# Reading a nanobody interface with an S4 domain protein

The target is an RNA-binding S4 domain-containing protein from Actinomycetes, possibly just one domain of it.

Target sequence: MSESVRVDAWLWAVRVYKTRSAATTACRAGHVRIGGDKAKAAQPVRIGDEVRIRIAGFDRILIVRQLLVKRVGAPLAALAAE

Starting nanobody: QVQLQESGGGLVQAGGSLRLSCAVSGSISSLNSIDWYRQAPGKQRELVASLLRDGNTIYADSVKGRFTITRDNAKNTVYLQMNSLKPEDTAVYYCHAFDSDDDDDDDEEEYWGQGTQVTVSS

Predicted starting complex, target first:
Amino acid sequence: MSESVRVDAWLWAVRVYKTRSAATTACRAGHVRIGGDKAKAAQPVRIGDEVRIRIAGFDRILIVRQLLVKRVGAPLAALAAE
Amino acid sequence: QVQLQESGGGLVQAGGSLRLSCAVSGSISSLNSIDWYRQAPGKQRELVASLLRDGNTIYADSVKGRFTITRDNAKNTVYLQMNSLKPEDTAVYYCHAFDSDDDDDDDEEEYWGQGTQVTVSS
């Protein structure tokens, strides 16, 4: 079985959102998509998944390179999400 | 709080090996990551290797396959084993720790050691 983490936790861990709560809210508001579909906050992501995030009218596309469950510093976050 | 003390640096010939140690005051397992950075003269400090809270590791491309980060929880120490050293690896190596609260509060803590010099001669 492949390891996975919740998308809201991962987005917070890689510093896309400042807080865990902000990441959860963004998922519920439809700002996060996986495979073209609105991502549920608890939806699992795995290494290699593509996550699309809409912030302030801009789309960011990130590839999951590392599964993180806790927030890390910016240089490490940059290695974990491309 | 958390204090970090590096040791094990020195002068080594190209192709040689060194093991750096980072002694941690405080609980190593509660930190979100423990990391090694390095800074060569005239260059920006760069991430070399990280040990995550869950035990997973991440390496910069320039050191993959040559460097290994490990920890010994009983000794409260993190190691960087550096093999196949190159002159380009010459730098001051810093131990670094990162912690952040799980709450909605923006409480991020970073801790830095004093650094240990590694010099690789050709």

Numbering is sequential along each chain, not an antibody scheme. All structures and outcomes here are computed, and none has been tested experimentally.

The starting binder's framework residues Y37 and L47 meet target P75, while L47 and CDR2 residues S50, L52 and I58 cover the patch around target L76. In CDR1, N32 hydrogen-bonds to the backbone of target R71. In CDR3, F98 lies against target R71, V72 and G73, D102 forms a salt bridge with target K70, and E108 pairs with target R15 and R71.

Each design is compared with the parent, the best design so far.

## Design 1: I to L at position 58, D to N at position 101

Problem: What do these conservative edits in CDR2 and CDR3 do?

Solution: They are predicted to be harmless, and the parent stays. L58 covers target Q66, L76 and L79 as isoleucine does, and residue 101 grazes target W12 with or without its charge.

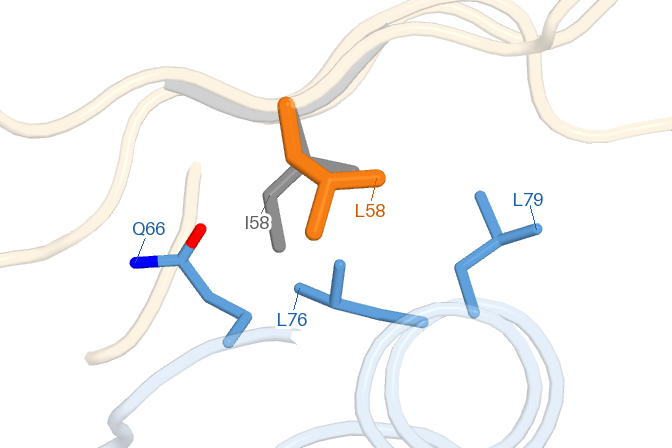
I to L at position 58 beside target Q66, L76 and L79, with the old side chain gray, the new one orange and target residues blue. Here and below, any dashes link polar atoms that lie close in one sampled model; some don't hold up in repeat predictions, and the text doesn't count them.

## Design 2: S to M at position 50, L to Y at 52, D to S at 104, E to D at 108

Problem: How does the binder fare with larger CDR2 side chains and smaller CDR3 ones?

Solution: Predicted affinity decreases sharply, and the edits are dropped. No reliable pose emerges. In the parent, S50 and L52 both touch target L76, so added bulk may crowd it. Shortening E108 could also strain its salt bridges to target R15 and R71.

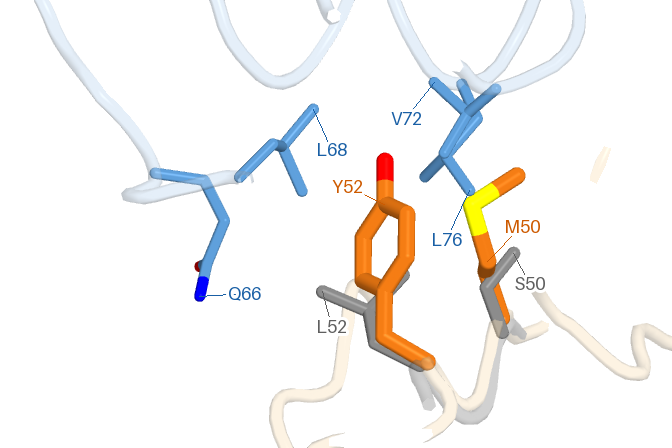
The edits at 50 and 52, overlaid on the parent's pose near target Q66, L68, V72 and L76.

## Design 3: L to F at position 31, D to G at 101, D to Y at 103, D to S at 104

Problem: What follows from an aromatic in CDR1 and three fewer aspartates in CDR3?

Solution: These edits are predicted to strengthen binding, and this becomes the parent. The contacts do not explain why: residues 31 and 103 still lack steady partners, while 101 and 104 still skim target W12 and T19. Less charge repulsion within CDR3 is one possibility.

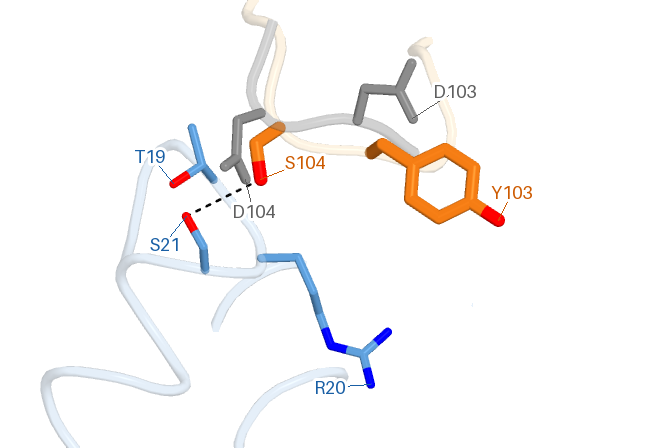
The edits at 103 and 104 near target T19, R20 and S21.

## Design 4: R to S at position 53, I to V at position 58

Problem: What happens when two CDR2 side chains shrink?

Solution: Predicted affinity increases, and both edits carry forward. R53 holds a positive charge near target K70, whereas S53 brushes target V69 and K70 without that likely repulsion. V58 keeps isoleucine's three partners. The gain comes despite losing the salt bridge from D102 to target K70, and neither edit can be credited alone.

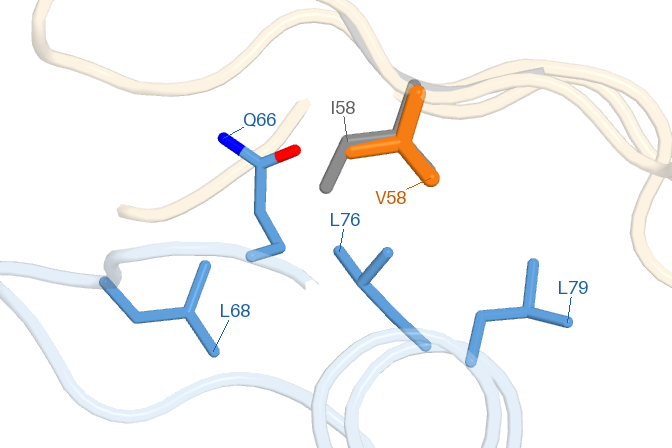
I to V at position 58 among target Q66, L68, L76 and L79.

## Design 5: D to G at position 35, Y to A at 59, G to L at 101, D to H at 105

Problem: How do edits across all three CDRs compare with the parent?

Solution: The set is predicted to be harmful and is discarded. Residues 35 and 59 lose light contacts with target L76 and L79, and L101 still only grazes target W12. D105 rests against target K18, a favorable charge match, but H105 merely brushes target T19.

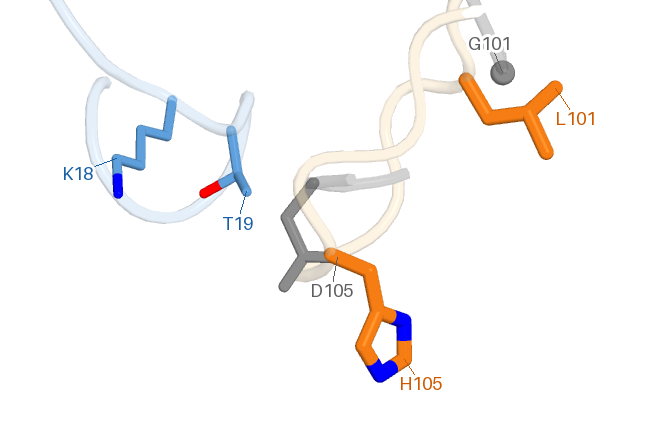
The edits at 101 and 105 near target K18 and T19.

## Design 6: S to M at position 53, N to H at position 56

Problem: What does extra bulk in the CDR2 turn do?

Solution: It is predicted to weaken binding greatly, so the parent stays. Light touches become firmer, M53 with target K70 and H56 with target M1, but binder N32 loses its packing against K70. The new contacts may displace a more useful one.

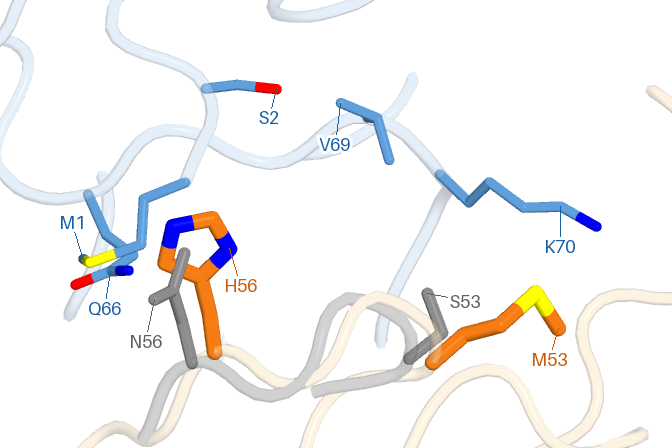
The edits at 53 and 56 with target M1, S2, Q66, V69 and K70.

## Design 7: N to Q at position 32, S to W at position 33

Problem: How does enlarging two neighbors in CDR1 turn out?

Solution: Predicted affinity decreases steeply, and the pair is rejected. The binder has no dependable placement. Glutamine may be too long to reproduce N32's hydrogen bond to the target R71 backbone, and tryptophan may not fit where S33 skims target L76.

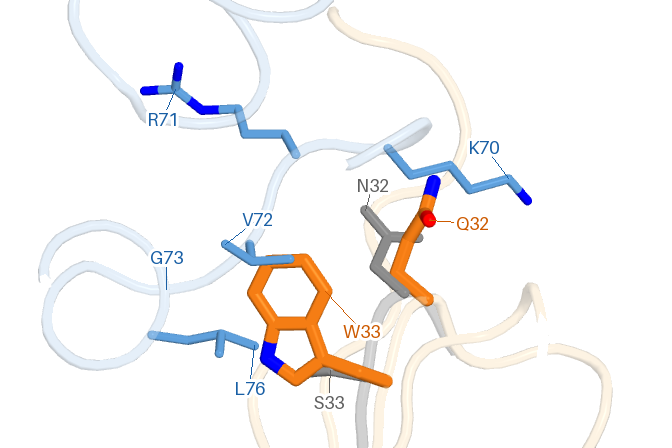
The edits at 32 and 33, overlaid on the parent's pose along target K70 to G73 and L76.

## Design 8: D to E at position 102, D to N at position 105

Problem: What comes of lengthening one CDR3 acid and neutralizing another?

Solution: Predicted affinity is about unchanged, and the parent is kept. E102 firms up a light contact with target W12 and gains a backbone hydrogen bond to target R20, while N105 loosens against target K18. These effects may cancel.

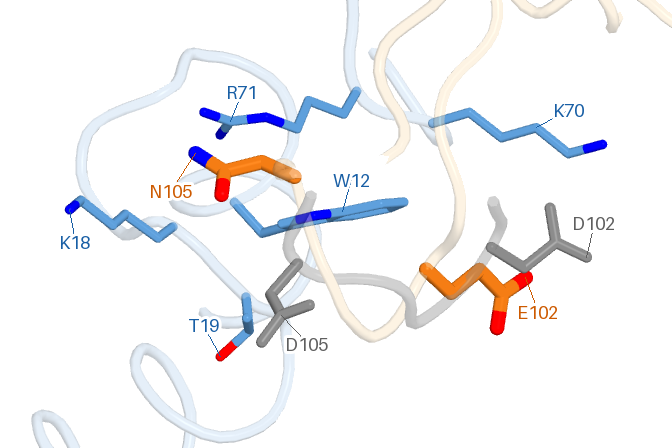
The edits at 102 and 105 with target W12, K18, T19, K70 and R71.

## Design 9: V to I at position 58, F to I at position 98

Problem: How does isoleucine serve at these CDR2 and CDR3 sites?

Solution: The pair is predicted to be very harmful and is dropped. The pose becomes uncertain. Earlier designs bind in the models with I58, so suspicion falls on losing F98, whose flat ring lies along target R71, V72 and G73.

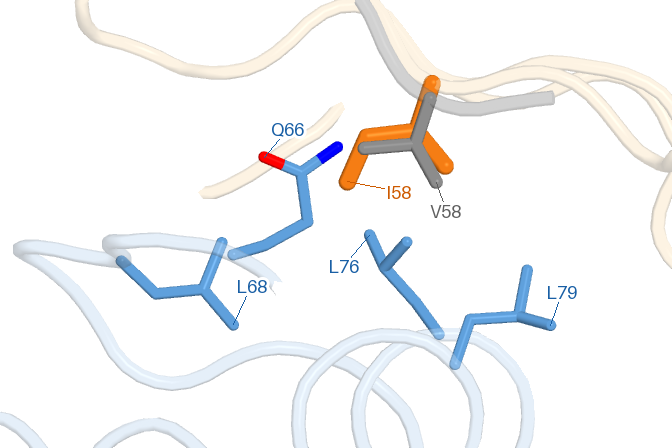
V to I at position 58 near target Q66, L68, L76 and L79.

## Design 10: S to T at position 33, D to S at position 54

Problem: What do a methyl group added in CDR1 and a charge removed from CDR2 do?

Solution: Together they are predicted to weaken binding, leaving the parent in place. T33 goes from skimming target L76 to pressing against it and V72, while residue 54 loses its light contact with target V69. Either crowding or the lost aspartate could be responsible.

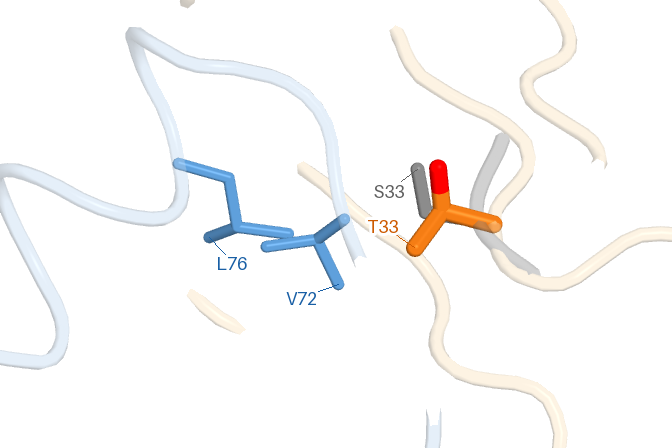
S to T at position 33 beside target V72 and L76.

## Design 11: S to V at position 50, S to D at 100, D to Y at 102, D to E at 105

Problem: What results from a branched residue in CDR2 and rearranged CDR3 charges?

Solution: A large decrease in affinity is predicted, and nothing carries forward. With no trustworthy pose, the cause is unclear. S50 again grows next to target L76, but the edits also disturb residues near target R71, W12 and K18.

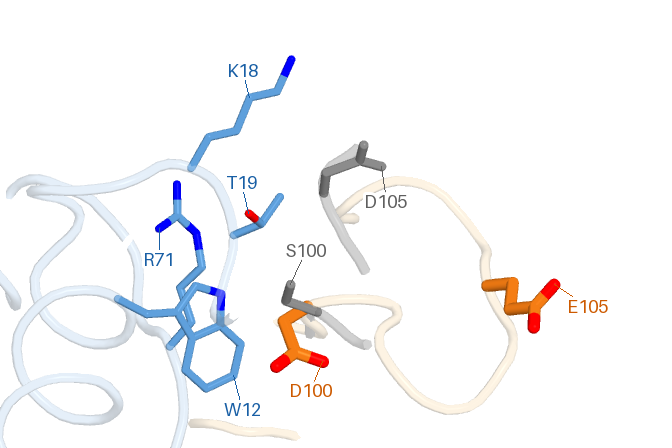
The edits at 100 and 105, overlaid on the parent's pose near target W12, K18, T19 and R71.

## Design 12: L to Y at position 52, Y to F at position 59

Problem: What is the effect of these aromatic edits in CDR2?

Solution: They are predicted to weaken binding severely and are discarded. As in design 2, Y52 comes with an unresolved pose, suggesting that its ring fits poorly where leucine meets target Q66 and L68. Y59, which only grazes target L79, seems the less likely cause.

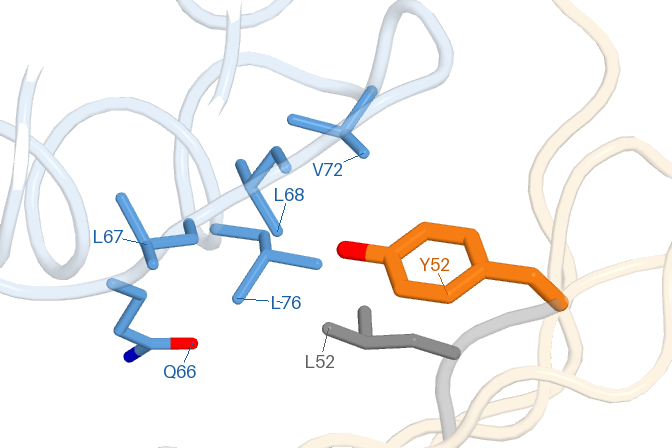
L to Y at position 52 among target Q66, L67, L68, V72 and L76.

## Design 13: L to V at position 52, D to L at position 105

Problem: How do a shorter CDR2 residue and a nonpolar CDR3 residue fare?

Solution: Predicted affinity decreases greatly, so the parent stands. V52 keeps target L68 but trades Q66 for V72, and L105 leaves target K18. Binder D54 and N56 gain hydrogen bonds to the backbone of target V69 and L67, yet N32 loses its packing with target K70. CDR2 seems to shift unprofitably.

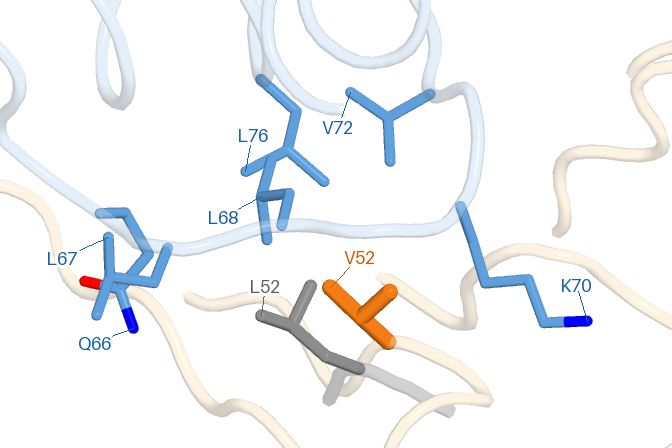
L to V at position 52 with target Q66 to L68, K70, V72 and L76.

## Design 14: S to I at position 50, D to W at position 105

Problem: What happens with larger hydrophobic residues in CDR2 and CDR3?

Solution: They are predicted to be strongly harmful and are not kept. As with methionine and valine at 50, no convincing pose forms, hinting at little room beside target L76. Tryptophan also removes the negative charge next to target K18.

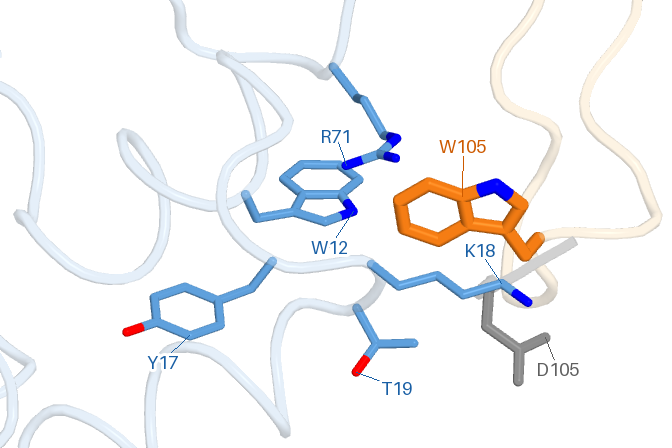
D to W at position 105, overlaid on the parent's pose near target W12, Y17, K18, T19 and R71.

## Design 15: N to G at position 56, D to W at position 99

Problem: What do a glycine in CDR2 and a tryptophan in CDR3 bring?

Solution: The pair is predicted to be helpful and gives the new parent. G56 still grazes target M1 but no longer Q66, and residue 99 has no steady partner before or after. Elsewhere, S53 settles against target K70, and Y103 and D105 form backbone hydrogen bonds with target R20 and K18. The edits may act through loop shape.

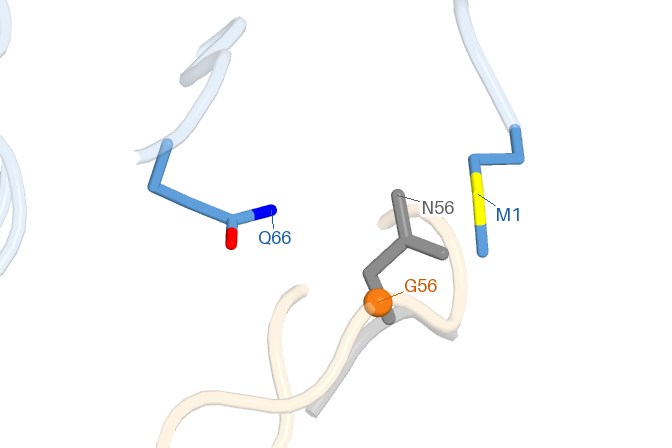
N to G at position 56 near target M1 and Q66.

## Design 16: N to S at position 32, S to N at position 33

Problem: What does exchanging these CDR1 neighbors do?

Solution: Predicted affinity decreases by a wide margin, and the exchange is dropped. S32 preserves asparagine's contacts with target K70 and R71, and N33 presses harder on target L76. However, Y37 and L47 lose target P75, and S53 loses target K70. The larger residue at 33 may lever the binder away.

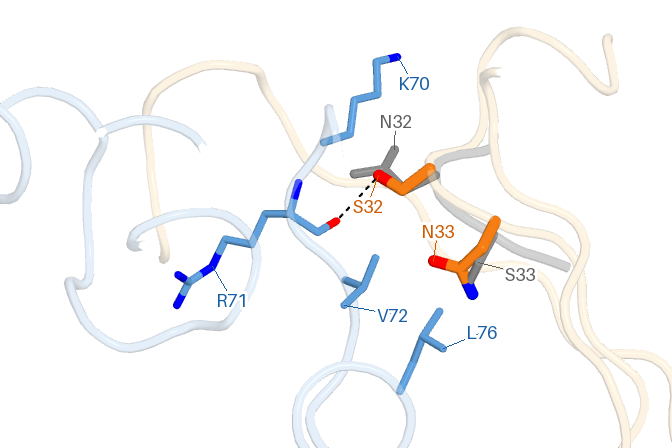
The edits at 32 and 33 beside target K70, R71, V72 and L76.

## Design 17: D to S at position 54, V to I at position 58

Problem: How do these CDR2 edits compare with the parent?

Solution: They are predicted to weaken binding, and the parent remains. I58 keeps valine's contacts with target Q66, L76 and L79, but S54 gives up target V69. That loss echoes design 10, though neither design isolates it.

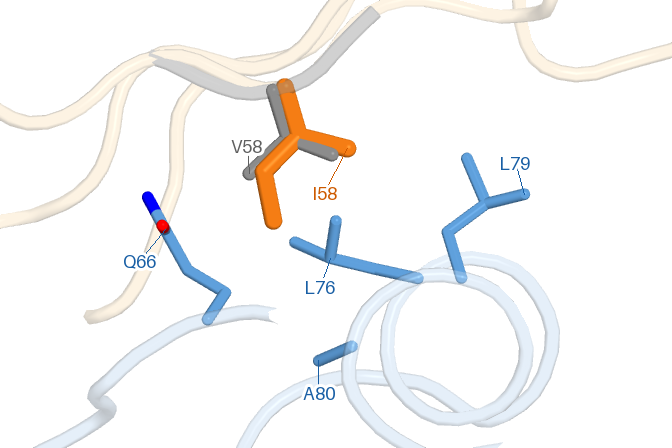
V to I at position 58 with target Q66, L76, L79 and A80.

## The resulting design

Design 15 is best overall, combining the edits of designs 3, 4 and 15. Its predicted binding is far stronger than the start's, and its interface is modelled with confidence.

Final sequence: QVQLQESGGGLVQAGGSLRLSCAVSGSISSFNSIDWYRQAPGKQRELVASLLSDGGTVYADSVKGRFTITRDNAKNTVYLQMNSLKPEDTAVYYCHAFWSGDYSDDDEEEYWGQGTQVTVSS

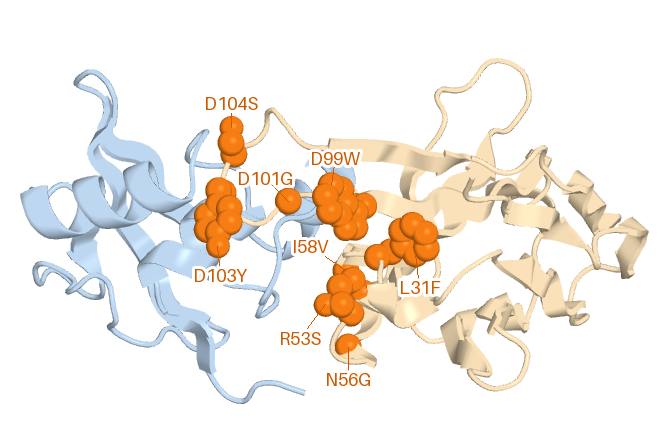
The whole final complex, with the target pale blue, the binder pale orange and side chains that differ from the start as orange spheres.

## What this target wants

The predictions favor a closely fitted nonpolar surface over target P75, L76 and L79, supplied by binder Y37, L47 and V58, with small serines at 33 and 50. They favor leucine at 52 against target Q66 and L68, and the ring of F98 over target V72 and G73.

Along target V69 to R71, the preferred binder residues are N32 for its hydrogen bond, a small neutral S53, D54 and S100. Acids suit particular basic partners: E108 with target R15 and R71, and D105 with target K18, though a design with N105 holds level. Several other CDR3 aspartates appear dispensable, and the loop's backbone bonds to target K18 and R20.

Since edits always come in groups, these preferences are inferences. The predictions argue against enlarging 33 or 50, resizing 52, placing positive charge or bulk at 53, and putting hydrophobic residues at 105.